Substitutions at the interface of a thioesterase minibinder

The target was a thioesterase from Azospirillum sp. TSA6c: MKLSAQETMAELIRFPWEPELQDARDLTPFVARIEKLEDLCGIRIGGISAHLDSVTADGLHFVKMMAEVTGLAGLGQVLDASVTVQCVAYDAAGRIVGVADEMLWQSGFRGMHALSVNLFCQAKPERFVIFPRK

The starting design was an 88-residue minibinder: EPKFEIYTLTVTVPREPGRYRRTVTVGGRRFVVDVDLISAEPDDLTVRVTLAEDPEFELVRAAVKPHPEGDDVVIRITVALRRRRRRR

Computed backbone of the complex, before any changes:
Amino acid sequence: MKLSAQETMAELIRFPWEPELQDARDLTPFVARIEKLEDLCGIRIGGISAHLDSVTADGLHFVKMMAEVTGLAGLGQVLDASVTVQCVAYDAAGRIVGVADEMLWQSGFRGMHALSVNLFCQAKPERFVIFPRK
Amino acid sequence: EPKFEIYTLTVTVPREPGRYRRTVTVGGRRFVVDVDLISAEPDDLTVRVTLAEDPEFELVRAAVKPHPEGDDVVIRITVALRRRRRRR
């Protein structure tokens, strides 16, 4: 079982035939937030995008999300506790088909942080919720 | 019954280019992870990760996210595995 991966960008390929304004793999409209949890954690999750990166022959859906996390407290906000950003994916029946957790690294947070989420789904996801928790 | 077994592995290597081997256990399953840290520069953190072959499980997809942490690189690896089908 071999896998090679690099942090450099490689998987976003734009083909000339893809729609410029709307990509069928663009899942951004289906991502919801839970603002009350953002308030409780002292952050705002914004600039959210979601993209269907791949679907394997046996039905594994790989979704990539990006977001910008900003602090609600004054300039230079430092996290006073670790914050986990969780993303949950649901199918058309409302069943959970994927869960991802991403750490908001306390050592690097200075009031803003670019976050990426890699989400593997057992079946086709129809909607997503992204939220922080302590 | 889920079709895929999904694991998140965390391995730590020194922040120095080179090859490293780590063994991690997640959910009672042992993984042998080979890390090739190609570049450890602040603006060019490049890793290559290889998982040891497993006769019972096929690697379907993986995602690798390295993060510099002091004198180390912490690497989160999410893998989706599927049990290999047995022939008759």

The site lay mostly on target strands, where Leu60, Phe62 and Phe120 formed a hydrophobic patch. Target Thr56, Asp58 and Gln122 lay to one side, and target Glu102, Trp105, Ser107, Ser116 and Asn118 to the other. The binder met this surface mainly with its N-terminal loop and its fifth and sixth strands. All structures and effects on binding were computed, not measured. Below, residues belong to the binder unless marked as the target's.

1. Phe4 to His with Thr46 to Val: predicted affinity fell below that of the starting design. In the N-terminal loop, Phe4 had rested against target Asp58, Gly59, Leu60 and Gln122. His4 kept a backbone hydrogen bond to target Gln122 but packed only against target Asp58 and Leu60, and the binder shifted. The smaller, more polar ring may have covered this surface less well, although position 46, on strand 4, also lost a marginal contact.

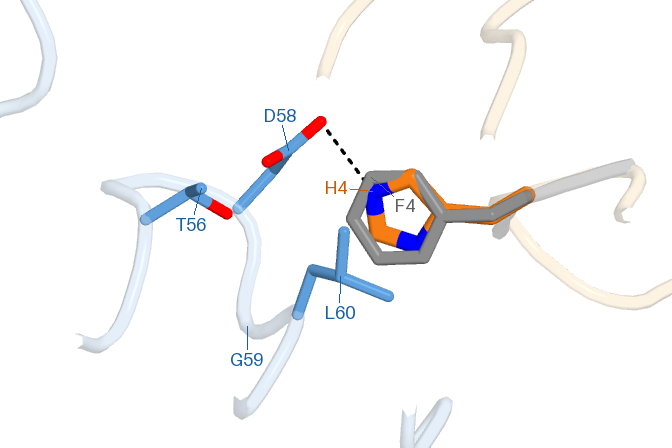
Phe4 to His near target Asp58, Gly59 and Leu60, with the old binder laid onto the new pose (old side chain gray, new orange, target residues blue). In every panel, a dashed line is a polar contact in that particular model; the discussion ignores those that don't recur across predictions.

2. The next mutant carried Arg61 to Met and Pro68 to Ala, and predicted binding improved. On strand 5, Arg61 had formed a salt bridge with target Asp53 and a hydrogen bond with target Ser54. Methionine gave up both, stayed against target Phe62 and Phe120, and added target Leu60, suggesting that a flexible nonpolar chain suited the patch better. Position 68 made no lasting contact, but its effect was not separated. This mutant became the working design.

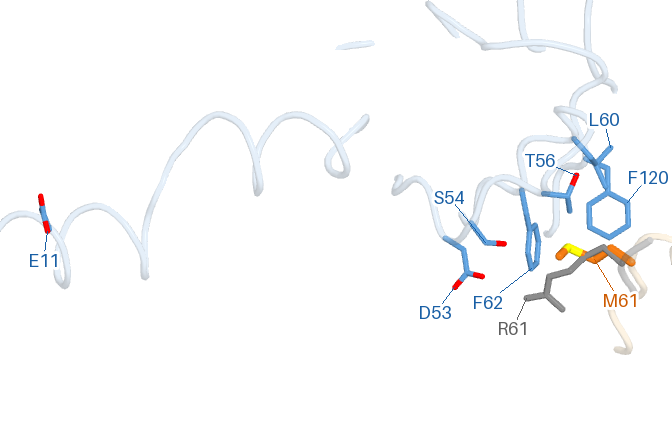
Arg61 to Met among target Asp53, Ser54, Leu60, Phe62 and Phe120.

3. The mutant with Lys65 to Ser and Arg82 to Leu was expected to bind about as well as the working design. Lys65, on strand 5, had made a salt bridge to target Glu102 and hydrogen bonds to target Ser116; in a shifted pose, serine bonded to target Asn118 instead. Leu82, on strand 6, touched target Asp58 without the former salt bridge. Neither charge pair therefore seemed essential here. The substitutions were not kept.

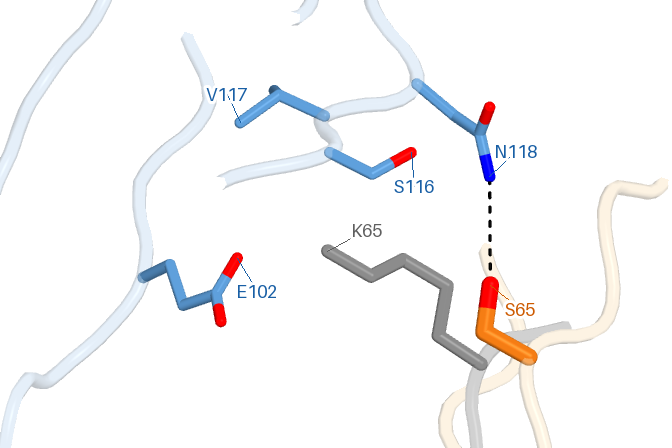
Lys65 to Ser beside target Glu102, Ser116 and Asn118.

4. For Lys3 to Asp with Met61 to Ile, the model gave greatly impaired binding. Lys3 had bonded to target Gln122 through its backbone, and Met61 had covered the hydrophobic patch. The mutant could not be placed reliably, so its contacts were unknown. Branched isoleucine may have lacked methionine's reach, but the charge reversal in the loop could also have mattered.

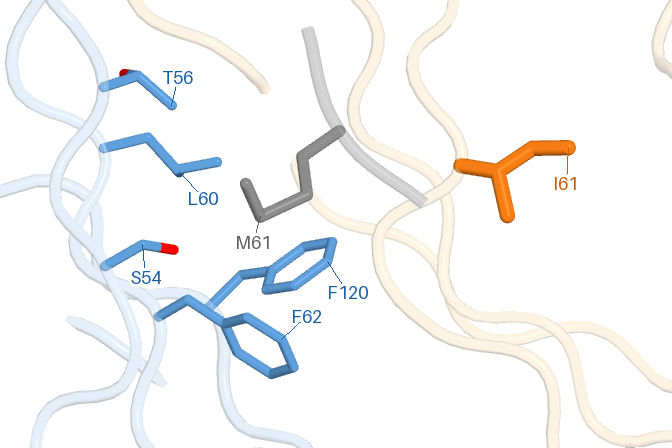
Met61 to Ile, laid onto the earlier pose, near target Leu60, Phe62 and Phe120.

5. Predicted binding after Thr78 to Asn was better than that of the working design. Both side chains lay against target Phe120 from strand 6. The binder shifted and Lys65 lost one hydrogen bond to target Ser116, so the contacts did not explain the gain. Asn78 was carried forward.

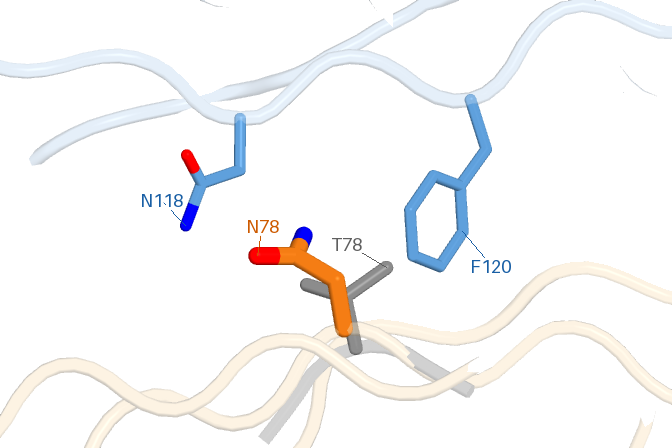
Thr78 to Asn beside target Asn118 and Phe120.

6. Computationally, the binder carrying Ala63 to Val and Asp72 to Glu bound more favorably than the working design. On strand 5, Val63 kept alanine's contacts with target Asn118 and Phe120 and also reached target Phe62, plausibly filling spare room with its extra methyl groups. Hydrogen bonds appeared from Lys65 to target Asn118 and from His67 to target Ser107, and Arg76 met target Met103, while Met61 left target Leu60. Position 72 had no stable contact before or after. Both substitutions joined the working design.

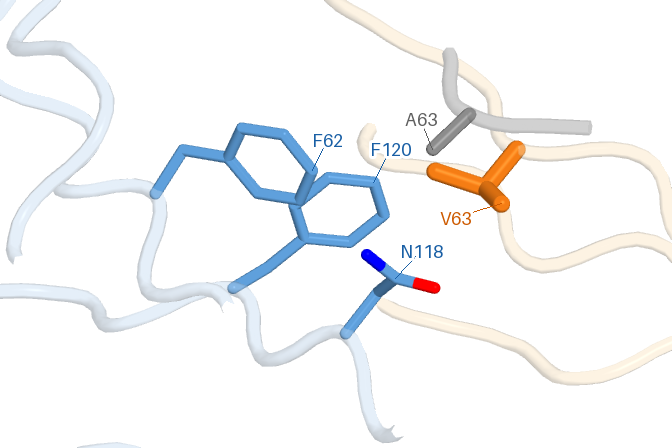
Ala63 to Val among target Phe62, Asn118 and Phe120.

7. Lys65 to His with Ala80 to Leu: predicted affinity dropped far below that of the working design, and no dependable pose emerged. Ala80, on strand 6, had sat against target Leu60 and Phe120, where leucine may have been too bulky. Histidine, shorter than lysine and mostly neutral, may also have fitted poorly near target Glu102.

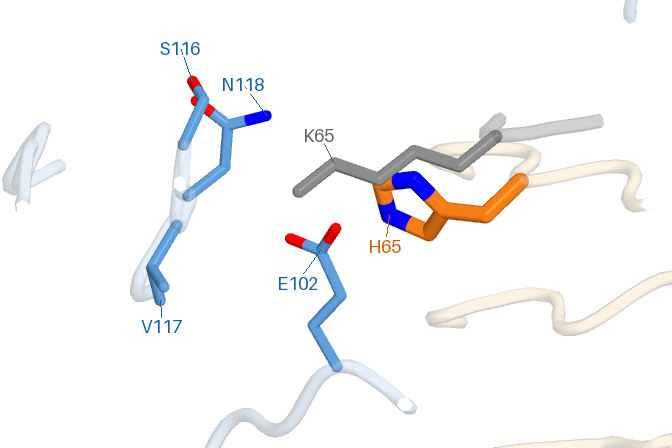
Lys65 to His near target Glu102, Ser116 and Asn118.

8. The next substitutions were Phe4 to Val and Ala80 to Gly, and predicted binding worsened sharply. The binder's placement was uncertain. Both original side chains had touched target Leu60, so shrinking them probably removed packing there, and glycine may also have loosened strand 6.

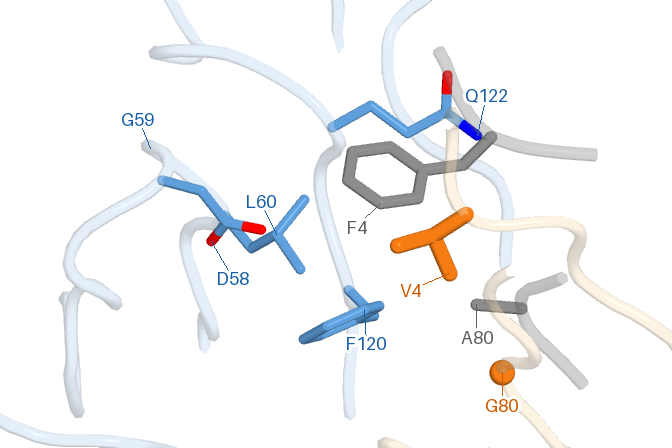
Phe4 to Val and Ala80 to Gly around target Leu60, Phe120 and Gln122.

9. The Val63 to Leu mutant was expected to bind far less tightly than the working design. In a shifted pose, leucine lost target Phe62 and touched target Leu12 instead. The hydrogen bonds from Lys65 to target Asn118 and from His67 to target Ser107 disappeared, as did the contact of Arg76 with target Trp105. Since both side chains were hydrophobic, shape was the likely cause: the longer one apparently displaced neighboring parts of the interface.

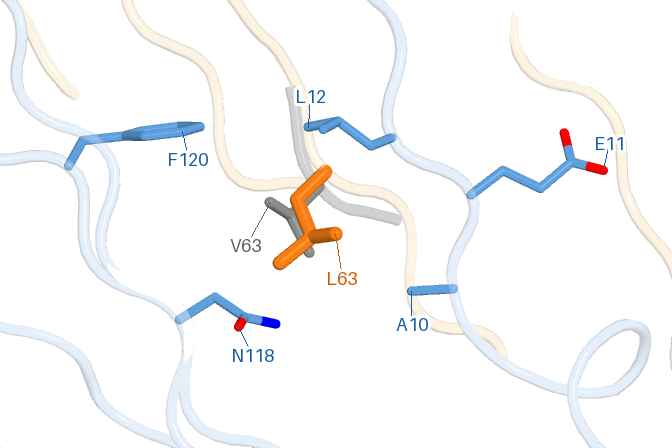
Val63 to Leu near target Leu12, Asn118 and Phe120, with the old binder laid onto the new pose.

10. For Val60 to Asn with Lys65 to Tyr, the model gave much weaker binding. On strand 5, Asn60 gained hydrogen bonds to target Thr56 and Asp58 but gave up valine's contact with target Leu60. Tyr65 bonded to target Asn118 without lysine's links to target Glu102 and Ser116, and His67 came away from target Trp105 and Ser107. The new hydrogen bonds apparently did not repay these losses.

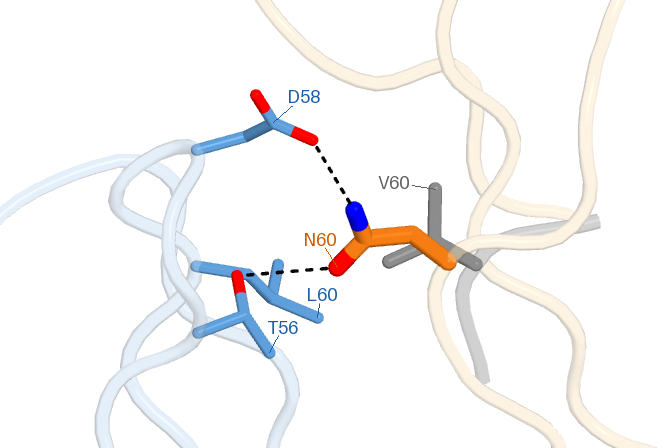
Val60 to Asn beside target Thr56, Asp58 and Leu60.

11. Predicted binding after Ile6 to Leu and Lys65 to Phe was far worse than that of the working design. Position 6, on strand 1, still touched target Phe120. Phe65 lay against target Asn118 but could make none of lysine's polar bonds. The binder shifted, Met61 traded target Phe62 for target Leu60, and His67 lost target Trp105. As with tyrosine, a ring at 65 may have disturbed strand 5, though neither was tested alone.

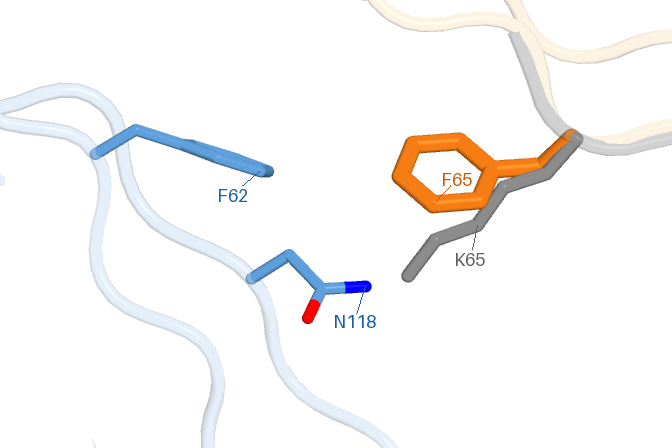
Lys65 to Phe near target Phe62 and Asn118, with the old binder laid onto the new pose.

12. Computationally, the binder carrying Val63 to His and Ala80 to Leu bound much less favorably than the working design. No trustworthy complex was obtained. Both original residues had placed small side chains against target Phe120, so crowding around that ring was a reasonable inference.

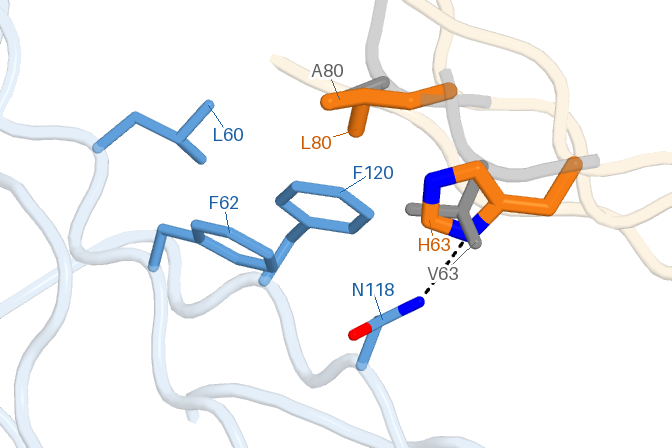
Val63 to His and Ala80 to Leu around target Leu60, Phe62, Asn118 and Phe120.

13. Phe4 to Tyr with Lys65 to Glu: predicted affinity was greatly diminished, and the pose was left unresolved. Glutamate put a negative charge where lysine had paired with target Glu102, probably causing repulsion. Tyrosine added a hydroxyl to the ring that had lain against target Gly59 and Leu60, and its share of the loss was unknown.

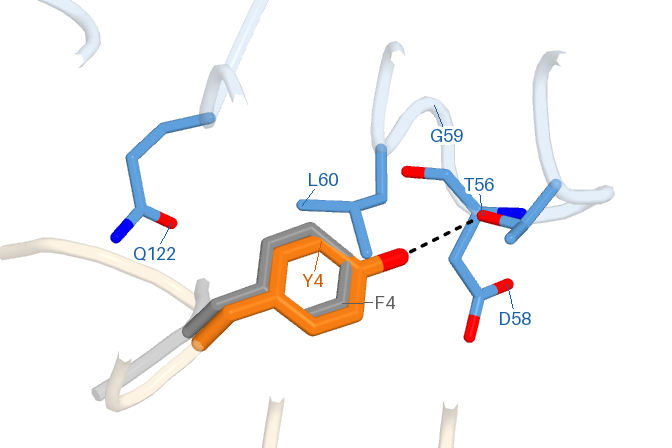
Phe4 to Tyr near target Asp58, Gly59, Leu60 and Gln122.

14. The next mutant combined Met61 to Val with Ala62 to Glu, and predicted binding worsened greatly, with no reliable placement. Met61 had reached target Phe62 and Phe120, whereas Ala62 had only grazed the latter. Like isoleucine earlier, valine may have been too short and branched for position 61, although the new charge beside the patch was another possible cause.

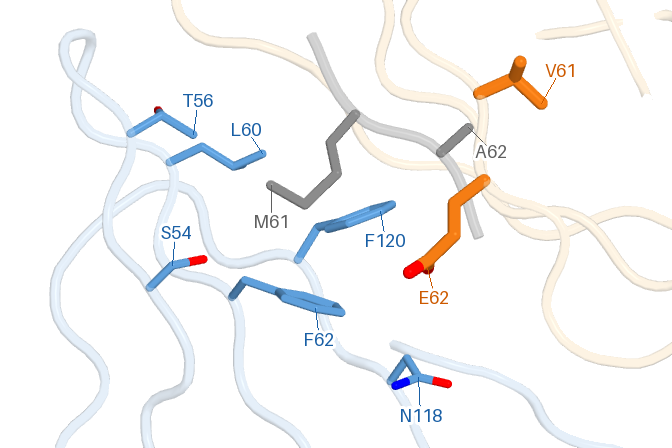
Met61 to Val and Ala62 to Glu, laid onto the earlier pose, near target Leu60, Phe62 and Phe120.

15. The Asn78 to Thr mutant, a reversion, was expected to bind about as well as the working design. Asn78 by now only brushed target Glu102, Asn118 and Phe120. Threonine restored packing against target Phe120, while Arg76 lost target Trp105. Asparagine's earlier advantage may thus have depended on its surroundings. The working design kept Asn78.

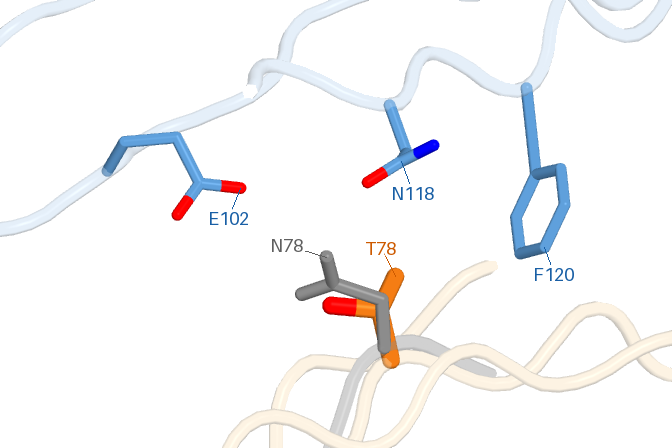
Asn78 to Thr beside target Glu102, Asn118 and Phe120.

16. For Phe4 to Arg with Ile6 to Val, the model gave severely impaired binding. Arg4 gained a salt bridge to target Asp58 and hydrogen bonds to target Asp58 and Gln122, but no longer touched target Gly59. Val6 stayed against target Phe120. Lys3 lost its backbone bond to target Gln122, and Ala80 lost target Leu60. Added polar bonds apparently could not replace close nonpolar packing, though either substitution could have been responsible.

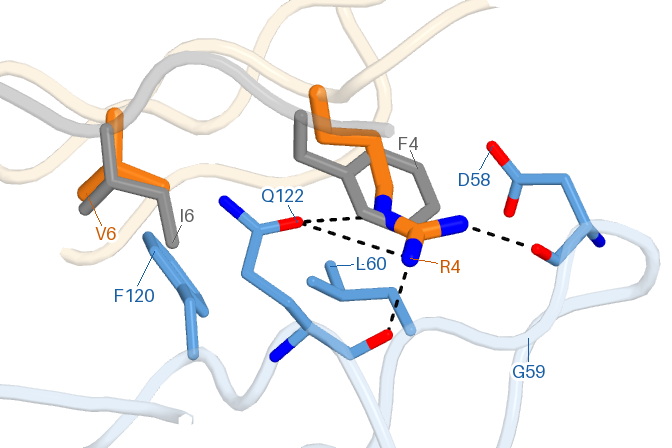
Phe4 to Arg and Ile6 to Val around target Asp58, Leu60, Phe120 and Gln122.

17. Predicted binding after Val63 to Gln was worse than that of the working design. Glutamine kept valine's contacts with target Phe62, Asn118 and Phe120, but Lys65, His67 and Arg76 lost the same contacts as with leucine. Extra length again seemed the problem, and glutamine's flexibility perhaps made the penalty milder.

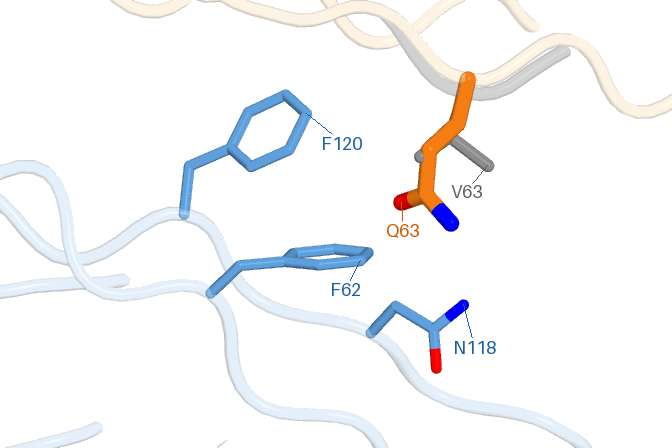
Val63 to Gln among target Phe62, Asn118 and Phe120, with the old binder laid onto the new pose.

The best design was mutant 6, predicted to bind far better than the start and modelled with a confident interface. It carried Arg61 to Met, Ala63 to Val, Pro68 to Ala, Asp72 to Glu and Thr78 to Asn.

Its sequence was: EPKFEIYTLTVTVPREPGRYRRTVTVGGRRFVVDVDLISAEPDDLTVRVTLAEDPEFELVMAVVKPHAEGDEVVIRINVALRRRRRRR

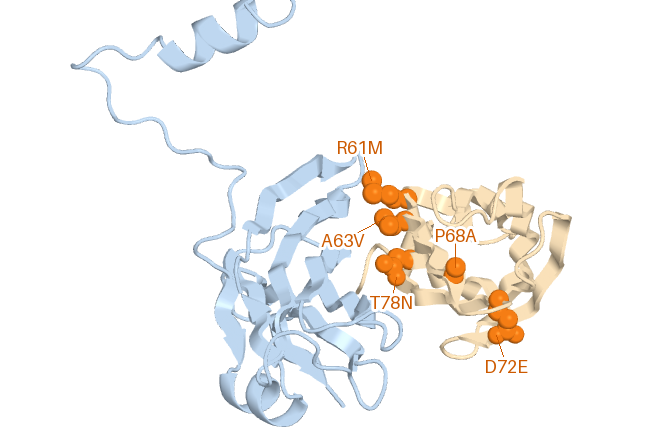
The final complex, with the target pale blue, the binder pale orange and side chains that differ from the start as orange spheres.

The predictions favored closely fitted nonpolar cover for target Leu60, Phe62 and Phe120: phenylalanine at binder position 4, isoleucine at 6, valine at 60, flexible methionine at 61, compact valine at 63 and small alanine at 80. Beside this core, they favored keeping Lys65 near target Glu102 and Asn118, and His67 and Arg76 against target Trp105. Serine at 65 with leucine at 82 was tolerated, and position 78 ultimately accepted asparagine or threonine.

The clearest thing to avoid was a side chain longer than valine at 63, which single substitutions showed directly. On the weaker evidence of paired substitutions, the predictions also disfavored replacing Phe4, beta-branched residues at 61, aromatic or acidic residues at 65, and leucine or glycine at 80. They did not reward extra polar bonds in mutants that lost packing around target Leu60.